User: What is the target?

Expert: It is a helix-turn-helix transcriptional regulator from Levilactobacillus brevis, or possibly one domain of it.

User: Here is its sequence: MELAEIIGENLRVLMAISKIRVGELSTKSGISRNTITTLRKGKFKMIQTKSLQRLADCLNVTVAQLVTPFKEE

The starting binder is an antibody Fv: VH: QVQLKQSGPGLVQPSQSLSITCTVSGFSEKDSRIHWVRQSPGKGLEWLGVIRKSGKMIYNTPFTSRLSINKDNSKSQVFFKMNSLQSNDTAIYYCARFSRRGFEKRTYWGQGTLVTVSA VL: DILLTQSPVILSVSPGERVSFSCRASQSVAFRLHWYQQRTNGSPRLLIKYIRLLADGIPSRFSGSGSGTDFTLSINSVESEDIADYYCQQGYNSPTTFGAGTKLELK

Structure prediction before any mutation:
């Protein structure tokens, strides 16, 4: 699984756990709605390190947790 | 649609080998990881190992010397073999497919195979 | 290995009551904590994934909460079909591990 797919899946799951929608996350993180939607799809080629840190902060996780695959074993 | 069916009755003499076949119906090539878990009165639910789509096996450390997991993709079968059974290996043995992706909220488990190792 | 400690061992409640199951991890498992139900003679069944996300087909009377090391499964109004053993599982570190379970029985 590529890193973008991993981040996209983690972002979708963490938003569901936190009950936070794209609009609210956009407001809190300062990242545009379109960017968040693109990141959630997991098909992007680049992400700013600042964006990654802002998302982690808003979702109460570490950057490490955002980039860790959901695969068990 | 996906079902895991386990074969075999499980009375085993001490020091002998256990063999269980897990047959997967409703096959999906995207999700072919099959885990093995046993359940005993002494240790409860205990993860034993996994075989991946690629055939790569990962075993829980205490079992690495006596556990072998193999598969035959053409028959949609996974084979579990454990050697040198003793009485504390008495348990229900399951094959399972765990929920893999973030929004996949379903697991599939075989019916279980009760394995009794006579004392 | 991460130890999951479930308490109590047995819960005895009347139908319609609210019940809670505790699971404590020996170290943080972040959000990777799941709950399973096992009825007598049945295989384990996923109830809740990632602390609070209900599995497919699970009634809304089940809920989960917690973070890090302390997690709770709740049933807000117990029904007779809920008689079962309940297990937590962590998927944070290899090997994946399970709690020893809590038995729910009705009076």
């Amino acid at each position: 699984m590529e890193l973008a797919e991993i981040i996209g899946e983690n972002l979708r799951v963490l938003m569901a756990i936190s009950k936070i929608r794209v609009g609210e996350l956009s407001t809190k993180s300062g990242i545009s709605r379109n960017t968040i939607t693109t990141l959630r799809k997991g098909k992007f080629k680049m992400i700013q390190t600042k964006s990654l840190q802002r998302l982690a902060d808003c979702l109460n996780v570490t950057v490490a947790q955002l980039v860790t695959p959901f695969k068990e074993e | 649609q996906v079902q895991l069916k386990q074969s075999g009755p499980g009375l085993v003499q001490p020091s002998q080998s256990l063999s269980i076949t897990c047959t997967v119906s409703g096959f999906s090539e995207k999700d072919s990881r099959i885990h093995w878990v046993r359940q005993s009165p002494g240790k409860g639910l205990e993860w034993l190992g996994v075989i991946r789509k690629s055939g790569k096996m990962i075993y829980n450390t205490p079992f690495t010397s006596r556990l072998s997991i193999n598969k035959d993709n053409s028959k949609s079968q996974v084979f579990f073999k454990m050697n040198s059974l003793q009485s504390n290996d008495t348990a229900i043995y399951y094959c399972a497919r765990f929920s893999r992706r973030g929004f996949e909220k379903r697991t599939y488990w075989g019916q279980g195979t009760l394995v009794t190792v006579s004392a | 290995d991460i130890l999951l400690t479930q308490s109590p061992v047995i819960l005895s409640v009347s139908p319609g009551e609210r019940v809670s199951f505790s699971c404590r991890a020996s170290q943080s498992v972040a959000f990777r904590l799941h709950w399973y139900q096992q009825r007598t003679n049945g295989s384990p069944r996923l109830l809740i994934k990632y602390i609070r996300l209900l599995a497919d087909g699970i009634p809304s009377r089940f809920s989960g909460s917690g973070s890090g090391t302390d997690f709770t499964l709740s049933i807000n109004s117990v029904e007779s079909e809920d008689i079962a053993d309940y297990y937590c599982q962590q998927g944070y570190n290899s090997p994946t591990t399970f709690g020893a379970g809590t038995k729910l029985e009705l009076k």

Where is the site?

Expert: It covers a helical stretch from Glu9 to Ile17, neighbouring Lys19, and residues towards the C-terminus, including Val61, Gln65, Phe70 and the charged tail ending at Glu73. Binder residues carry HC or LC for heavy or light chain, numbered sequentially along each; unprefixed residues are the target's. All structures and binding effects here are model predictions, not experimental findings.

User: HC Phe103, in CDR-H3, rests against Arg12, Val13 and Ala16. Would HC p.Phe103Trp be predicted to bind better or worse than the starting design?

Expert: Neither; about the same. Tryptophan keeps only Val13, and HC Arg101 stops packing against Glu9. The larger ring apparently adds nothing.

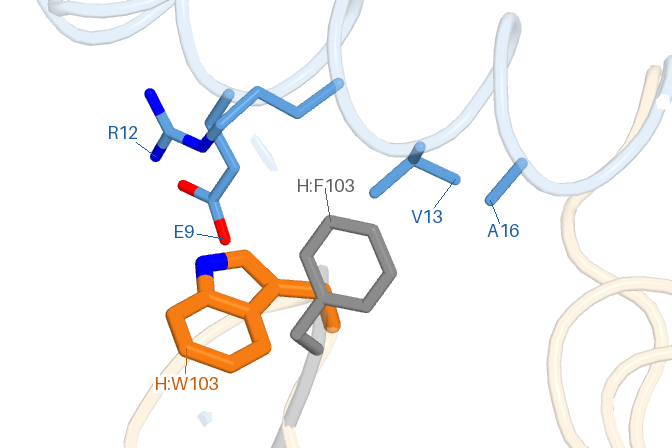
HC p.Phe103Trp near Glu9, Arg12, Val13 and Ala16, with the old side chain gray, the new one orange and target residues blue. In every panel, a dashed line is a polar contact in that particular model; the text goes by what most predictions agree on, which may be fewer bonds.

User: LC Phe31, in CDR-L1, lies against Leu14, Ile17 and Phe70. Is LC p.Phe31His predicted to be beneficial, detrimental or neutral?

Expert: Strongly detrimental. The mutant cannot be placed reliably on the target. A smaller, polar ring probably suits this hydrophobic patch poorly.

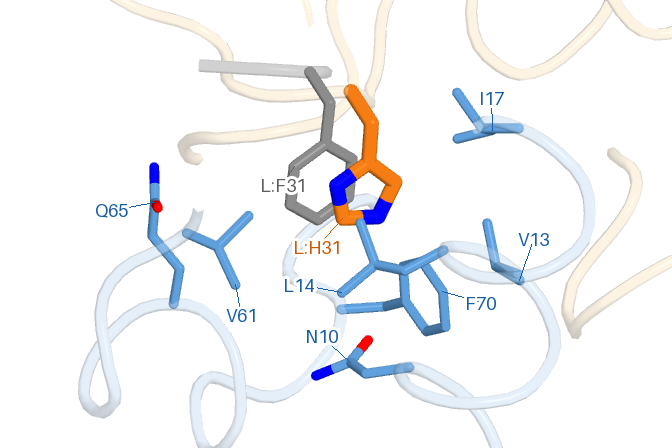
LC p.Phe31His with Leu14, Ile17, Phe70 and neighbouring target residues.

User: LC Tyr50, in CDR-L2, contacts Val13, Ile17 and Phe70. Should we expect LC p.Tyr50Leu to bind more weakly or more strongly?

Expert: More weakly, the prediction says. No dependable binding arrangement emerges. Leucine is hydrophobic but may lack the ring's reach and flat face.

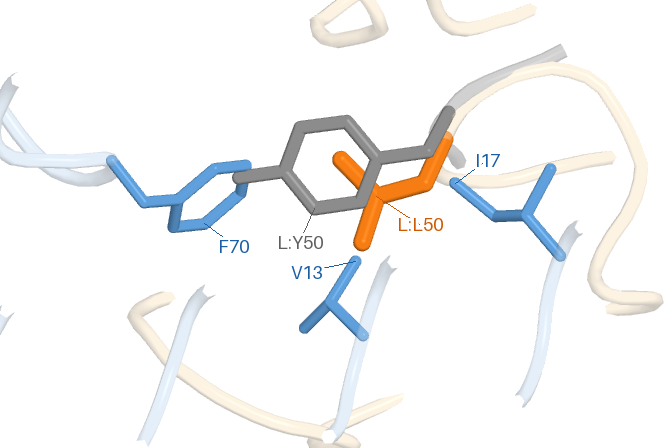
LC p.Tyr50Leu beside Val13, Ile17 and Phe70.

User: LC Ser94, in CDR-L3, grazes Glu73. With LC p.Ser94Thr, would predicted binding get stronger?

Expert: No, it would stay about the same. Threonine brushes Glu72 instead, and its extra methyl seems to matter little at this edge.

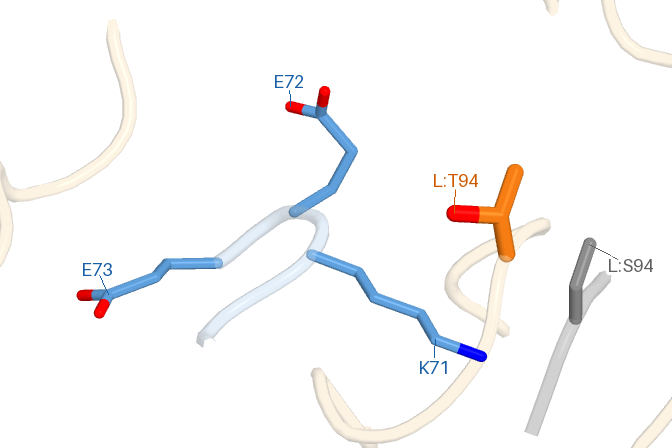
LC p.Ser94Thr near Lys71, Glu72 and Glu73.

User: HC Gly102, in CDR-H3, hydrogen-bonds to Glu9 through its backbone. Would HC p.Gly102Ala be expected to bind better or worse?

Expert: Better in the prediction, making it the current lead. Alanine keeps that bond and nestles against Glu9 and Phe70, although HC Arg101 loses its packing on Glu9, as does LC Arg32 on Phe70. The methyl may fill a small gap or steady the loop.

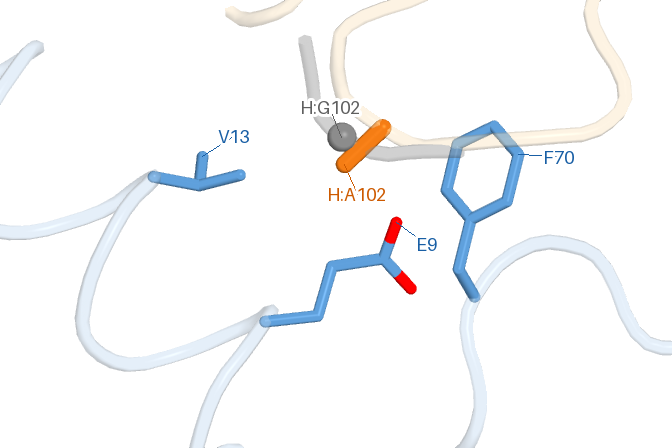
HC p.Gly102Ala with Glu9, Val13 and Phe70.

User: LC Arg52, in CDR-L2, hydrogen-bonds to the Ile17 backbone and leans on Ile17 and the similarly charged Lys19. Which predicted label fits LC p.Arg52Trp: beneficial, detrimental or neutral?

Expert: Detrimental, by a wide margin. The modelled complex has no trustworthy arrangement. Tryptophan removes the positive charge, but may be too bulky and rigid to preserve the hydrogen bond.

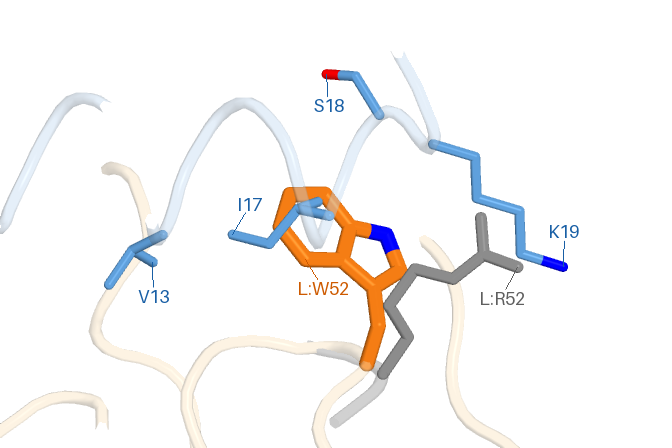
LC p.Arg52Trp laid onto the earlier design's pose, near Ile17, Ser18 and Lys19.

User: HC Ala102 bonds to and sits against Glu9 and touches Phe70, while LC Leu53, in CDR-L2, touches Ala16. Would HC p.Ala102Tyr with LC p.Leu53Met weaken or strengthen predicted binding?

Expert: Weaken it, most likely. Tyrosine loses the Glu9 bond and takes over Arg12, Val13 and Ala16 from HC Phe103. Methionine touches Ile17, and LC Arg32 regains Phe70. The large ring may force the loop to rearrange, but the replacements' effects cannot be separated.

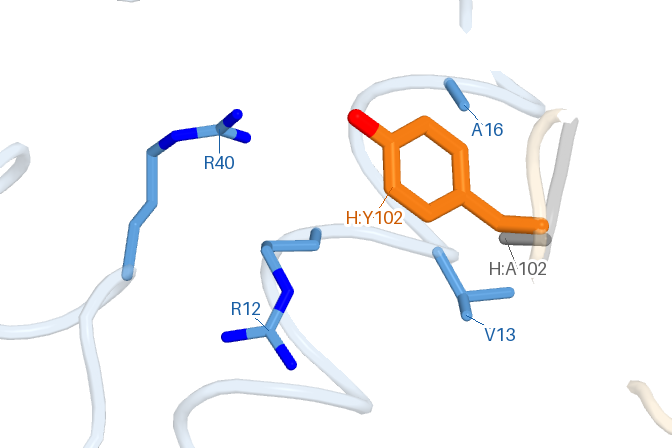
HC p.Ala102Tyr near Arg12, Val13, Ala16 and Arg40, with the old binder laid onto the new pose.

User: LC Arg52 still bonds to the Ile17 backbone and lies against Ile17 and Lys19. Would LC p.Arg52Asn make predicted binding stronger?

Expert: Yes, and this becomes the current lead, retaining HC Ala102. Asparagine keeps the bond and packing at Ile17, which LC Leu53 now also touches. A compact, neutral amide probably avoids repulsion from Lys19 without tryptophan's bulk.

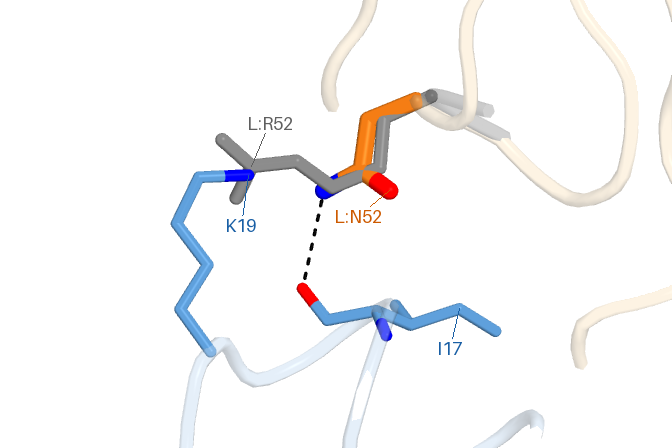
LC p.Arg52Asn beside Ile17 and Lys19.

User: HC Phe103 covers Arg12, Val13 and Ala16. Is HC p.Phe103Val predicted to bind better or worse than the current lead?

Expert: Neither; about the same. Valine gives up that packing and merely skims Glu9. Since tryptophan is also tolerated, this side chain seems to contribute little.

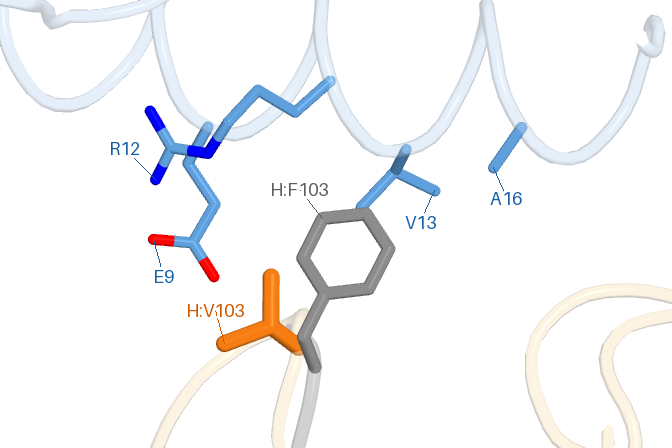
HC p.Phe103Val with Glu9, Arg12, Val13 and Ala16.

User: LC Gly91, in CDR-L3, just reaches Lys71. Is LC p.Gly91Glu computed to be beneficial, detrimental or neutral?

Expert: Neutral. Glutamate only brushes Phe70 and Lys71, forming no salt bridge. HC Arg33 and LC Ser94 gain hydrogen bonds to Glu73, and HC Trp47 packs against it. Such contacts may be worth little on a tail that is probably mobile.

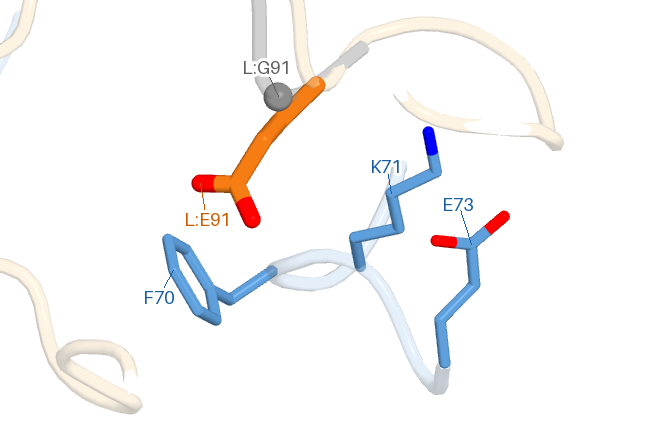
LC p.Gly91Glu near Phe70, Lys71 and Glu73.

User: HC Arg33, in CDR-H1, has no consistent target contact, and LC Leu53 touches Ala16 and Ile17. Would HC p.Arg33Tyr with LC p.Leu53Met give weaker or stronger predicted binding?

Expert: Probably neither; roughly equal. Tyrosine meets Glu72, and methionine keeps only Ile17. LC Ser28 gains a hydrogen bond to Gln65 and LC Arg32 a salt bridge with Glu73, while LC Tyr50 loses Ile17. The gains and losses may cancel.

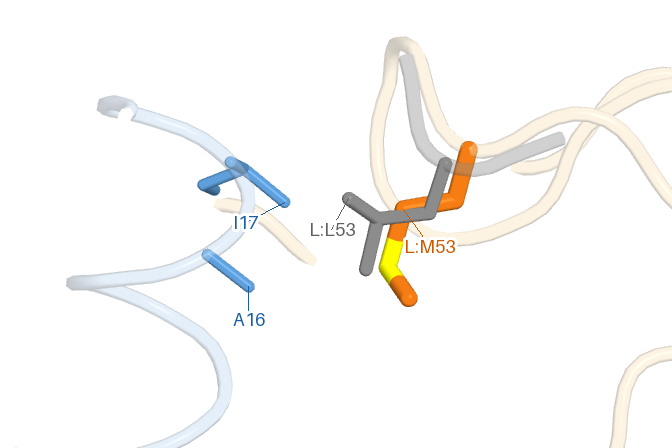
LC p.Leu53Met beside Ala16 and Ile17.

User: HC Ala102 touches Glu9 and bonds to it through the backbone, while LC Ala30, in CDR-L1, touches Gln65. With HC p.Ala102Ser and LC p.Ala30Phe, would predicted binding get stronger?

Expert: Yes, and both join LC Asn52 in the current lead. Serine keeps the backbone bond and adds side-chain hydrogen bonds to Glu9 and Arg12. Phenylalanine spans Leu14, Val61 and Gln65. The binder shifts, bringing HC Ile58 against Glu73 and taking HC Phe103 off Arg12, Val13 and Ala16. Added polar bonding and hydrophobic burial could each help, but this mutant cannot divide the credit.

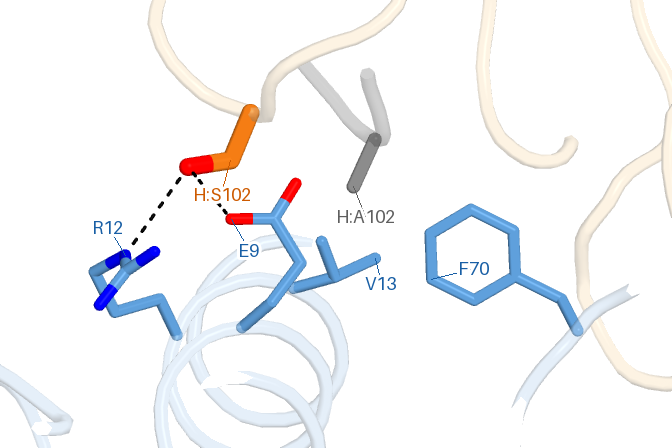
HC p.Ala102Ser with Glu9, Arg12, Val13 and Phe70.

User: LC Phe30 now lies across Leu14, Val61 and Gln65. Would LC p.Phe30Tyr be expected to bind better or worse?

Expert: Worse than the current lead, by prediction. Tyrosine retains only Gln65, though HC Arg33 picks up Glu72. The hydroxyl may be hard to accommodate against Leu14 and Val61.

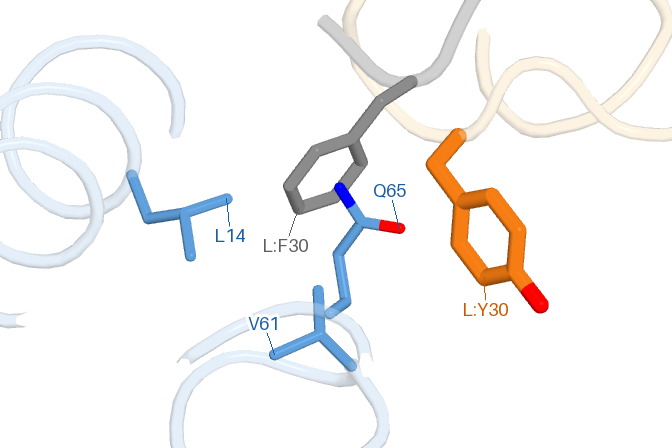
LC p.Phe30Tyr beside Leu14, Val61 and Gln65.

User: HC Arg52, in CDR-H2, makes only glancing contact with Glu73. Is the predicted effect of HC p.Arg52Gly beneficial, detrimental or neutral?

Expert: Detrimental. Glycine makes no lasting contact, HC Ser102 loses its backbone bond to Glu9, and HC Arg101 moves away from Arg12. The slight original contact hardly explains this; arginine may support the neighbouring loops or attract the acidic tail.

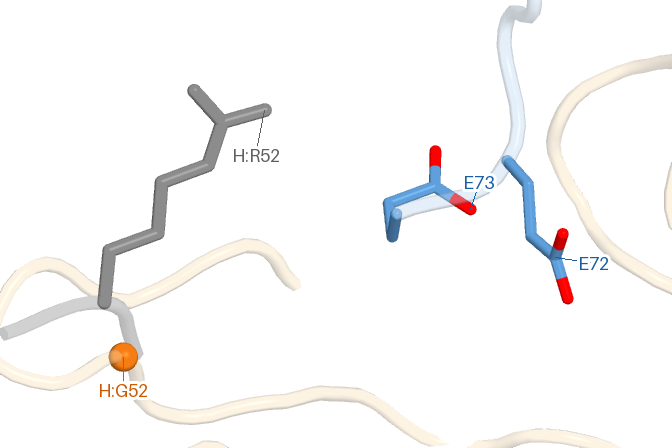
HC p.Arg52Gly near Glu72 and Glu73.

User: Back at LC Phe30, against Leu14, Val61 and Gln65, would LC p.Phe30Ile weaken or strengthen modelled binding?

Expert: Most likely weaken it, and greatly. Isoleucine touches only Gln65, and HC Arg101 again leaves Arg12. Taken with tyrosine, this suggests that the patch needs both the reach of a ring and a nonpolar tip.

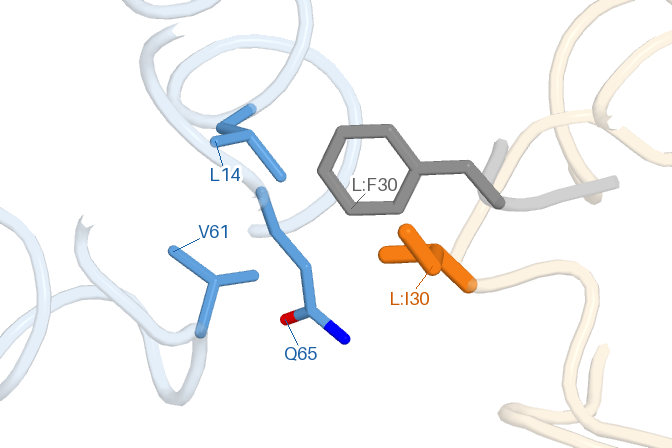
LC p.Phe30Ile with Leu14, Val61 and Gln65.

User: In the current lead, LC Tyr50 touches just Val13. Would LC p.Tyr50Leu strengthen predicted binding in this setting?

Expert: No, it would weaken sharply. Leucine still meets Val13, but LC Phe30 loses Leu14, HC Ile58 loses Glu73, and HC Arg101 leaves Arg12. New packing by HC Ser102 on Glu9 and HC Phe103 on Arg12 and Val13 does not compensate. As leucine fares poorly in both settings, tyrosine may help seat the whole binder.

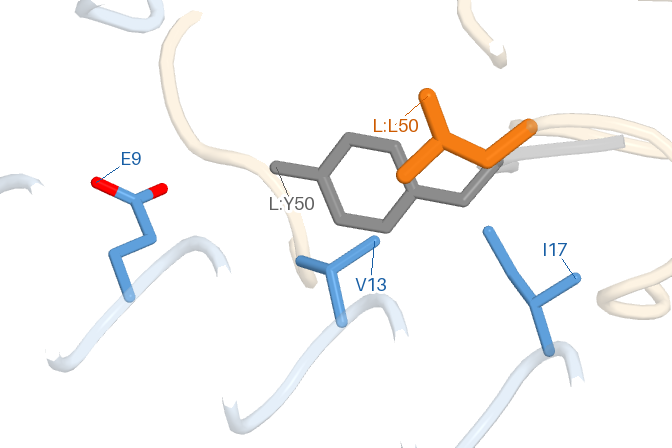
LC p.Tyr50Leu near Glu9, Val13 and Ile17.

User: LC Asn93, in CDR-L3, lightly touches Lys71. Is LC p.Asn93Gly predicted to bind better or worse?

Expert: Worse than the current lead. Glycine still grazes Lys71, and HC Arg52 even gains packing and a salt bridge with Glu72. The contacts do not explain the decline; perhaps glycine loosens the loop.

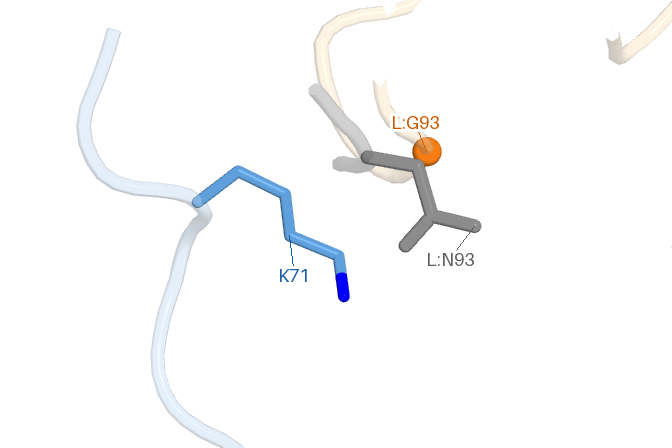
LC p.Asn93Gly beside Lys71.

User: HC Ser102 hydrogen-bonds to Glu9 and Arg12. Is HC p.Ser102Ala predicted to be beneficial, detrimental or neutral?

Expert: Detrimental. Alanine rests against Glu9 but loses the hydrogen bonds, including the backbone one. HC Phe103 regains Ala16, and HC Arg101 leaves Arg12. This reversal isolates serine's benefit with LC Phe30 present, which probably comes from its hydroxyl.

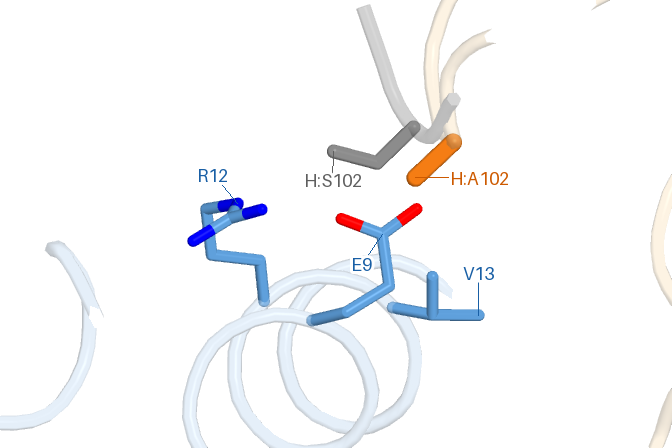
HC p.Ser102Ala with Glu9, Arg12 and Val13.

User: Which design comes out best overall?

Expert: The one carrying HC p.Gly102Ser, LC p.Ala30Phe and LC p.Arg52Asn. It is predicted to bind far better than the start, with moderate confidence in the modelled interface.

Its sequence is: VH: QVQLKQSGPGLVQPSQSLSITCTVSGFSEKDSRIHWVRQSPGKGLEWLGVIRKSGKMIYNTPFTSRLSINKDNSKSQVFFKMNSLQSNDTAIYYCARFSRRSFEKRTYWGQGTLVTVSA VL: DILLTQSPVILSVSPGERVSFSCRASQSVFFRLHWYQQRTNGSPRLLIKYINLLADGIPSRFSGSGSGTDFTLSINSVESEDIADYYCQQGYNSPTTFGAGTKLELK

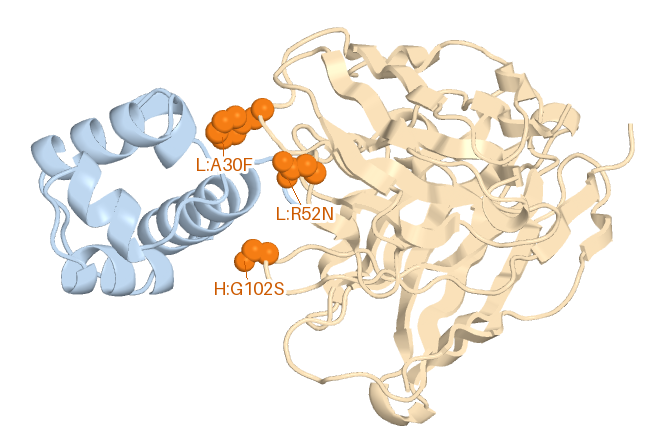
The whole final complex, with the target pale blue, the binder pale orange and side chains that differ from the start as orange spheres.

User: What does this target want from a binder?

Expert: The predictions favor aromatic cover for its hydrophobic surface: LC Phe30 against Leu14, Val61 and Gln65, LC Phe31 against Asn10, Val13, Leu14 and Ile17, and LC Tyr50 against Val13. On either side, they favor compact polar residues, with HC Ser102 bonding to Glu9 and Arg12, and neutral LC Asn52 bonding to the Ile17 backbone.

They disfavor adding polarity to the rings at LC 30 and 31, aliphatic substitutes at LC 30 and 50, positive charge or a bulky ring at LC 52, and glycine at HC 52 or LC 93. A large residue at HC 102 is also suspect, though it appears only alongside another replacement. HC 103, LC 91 and LC 94 tolerate the changes tried, and extra contacts with the acidic tail do not reliably improve predicted binding.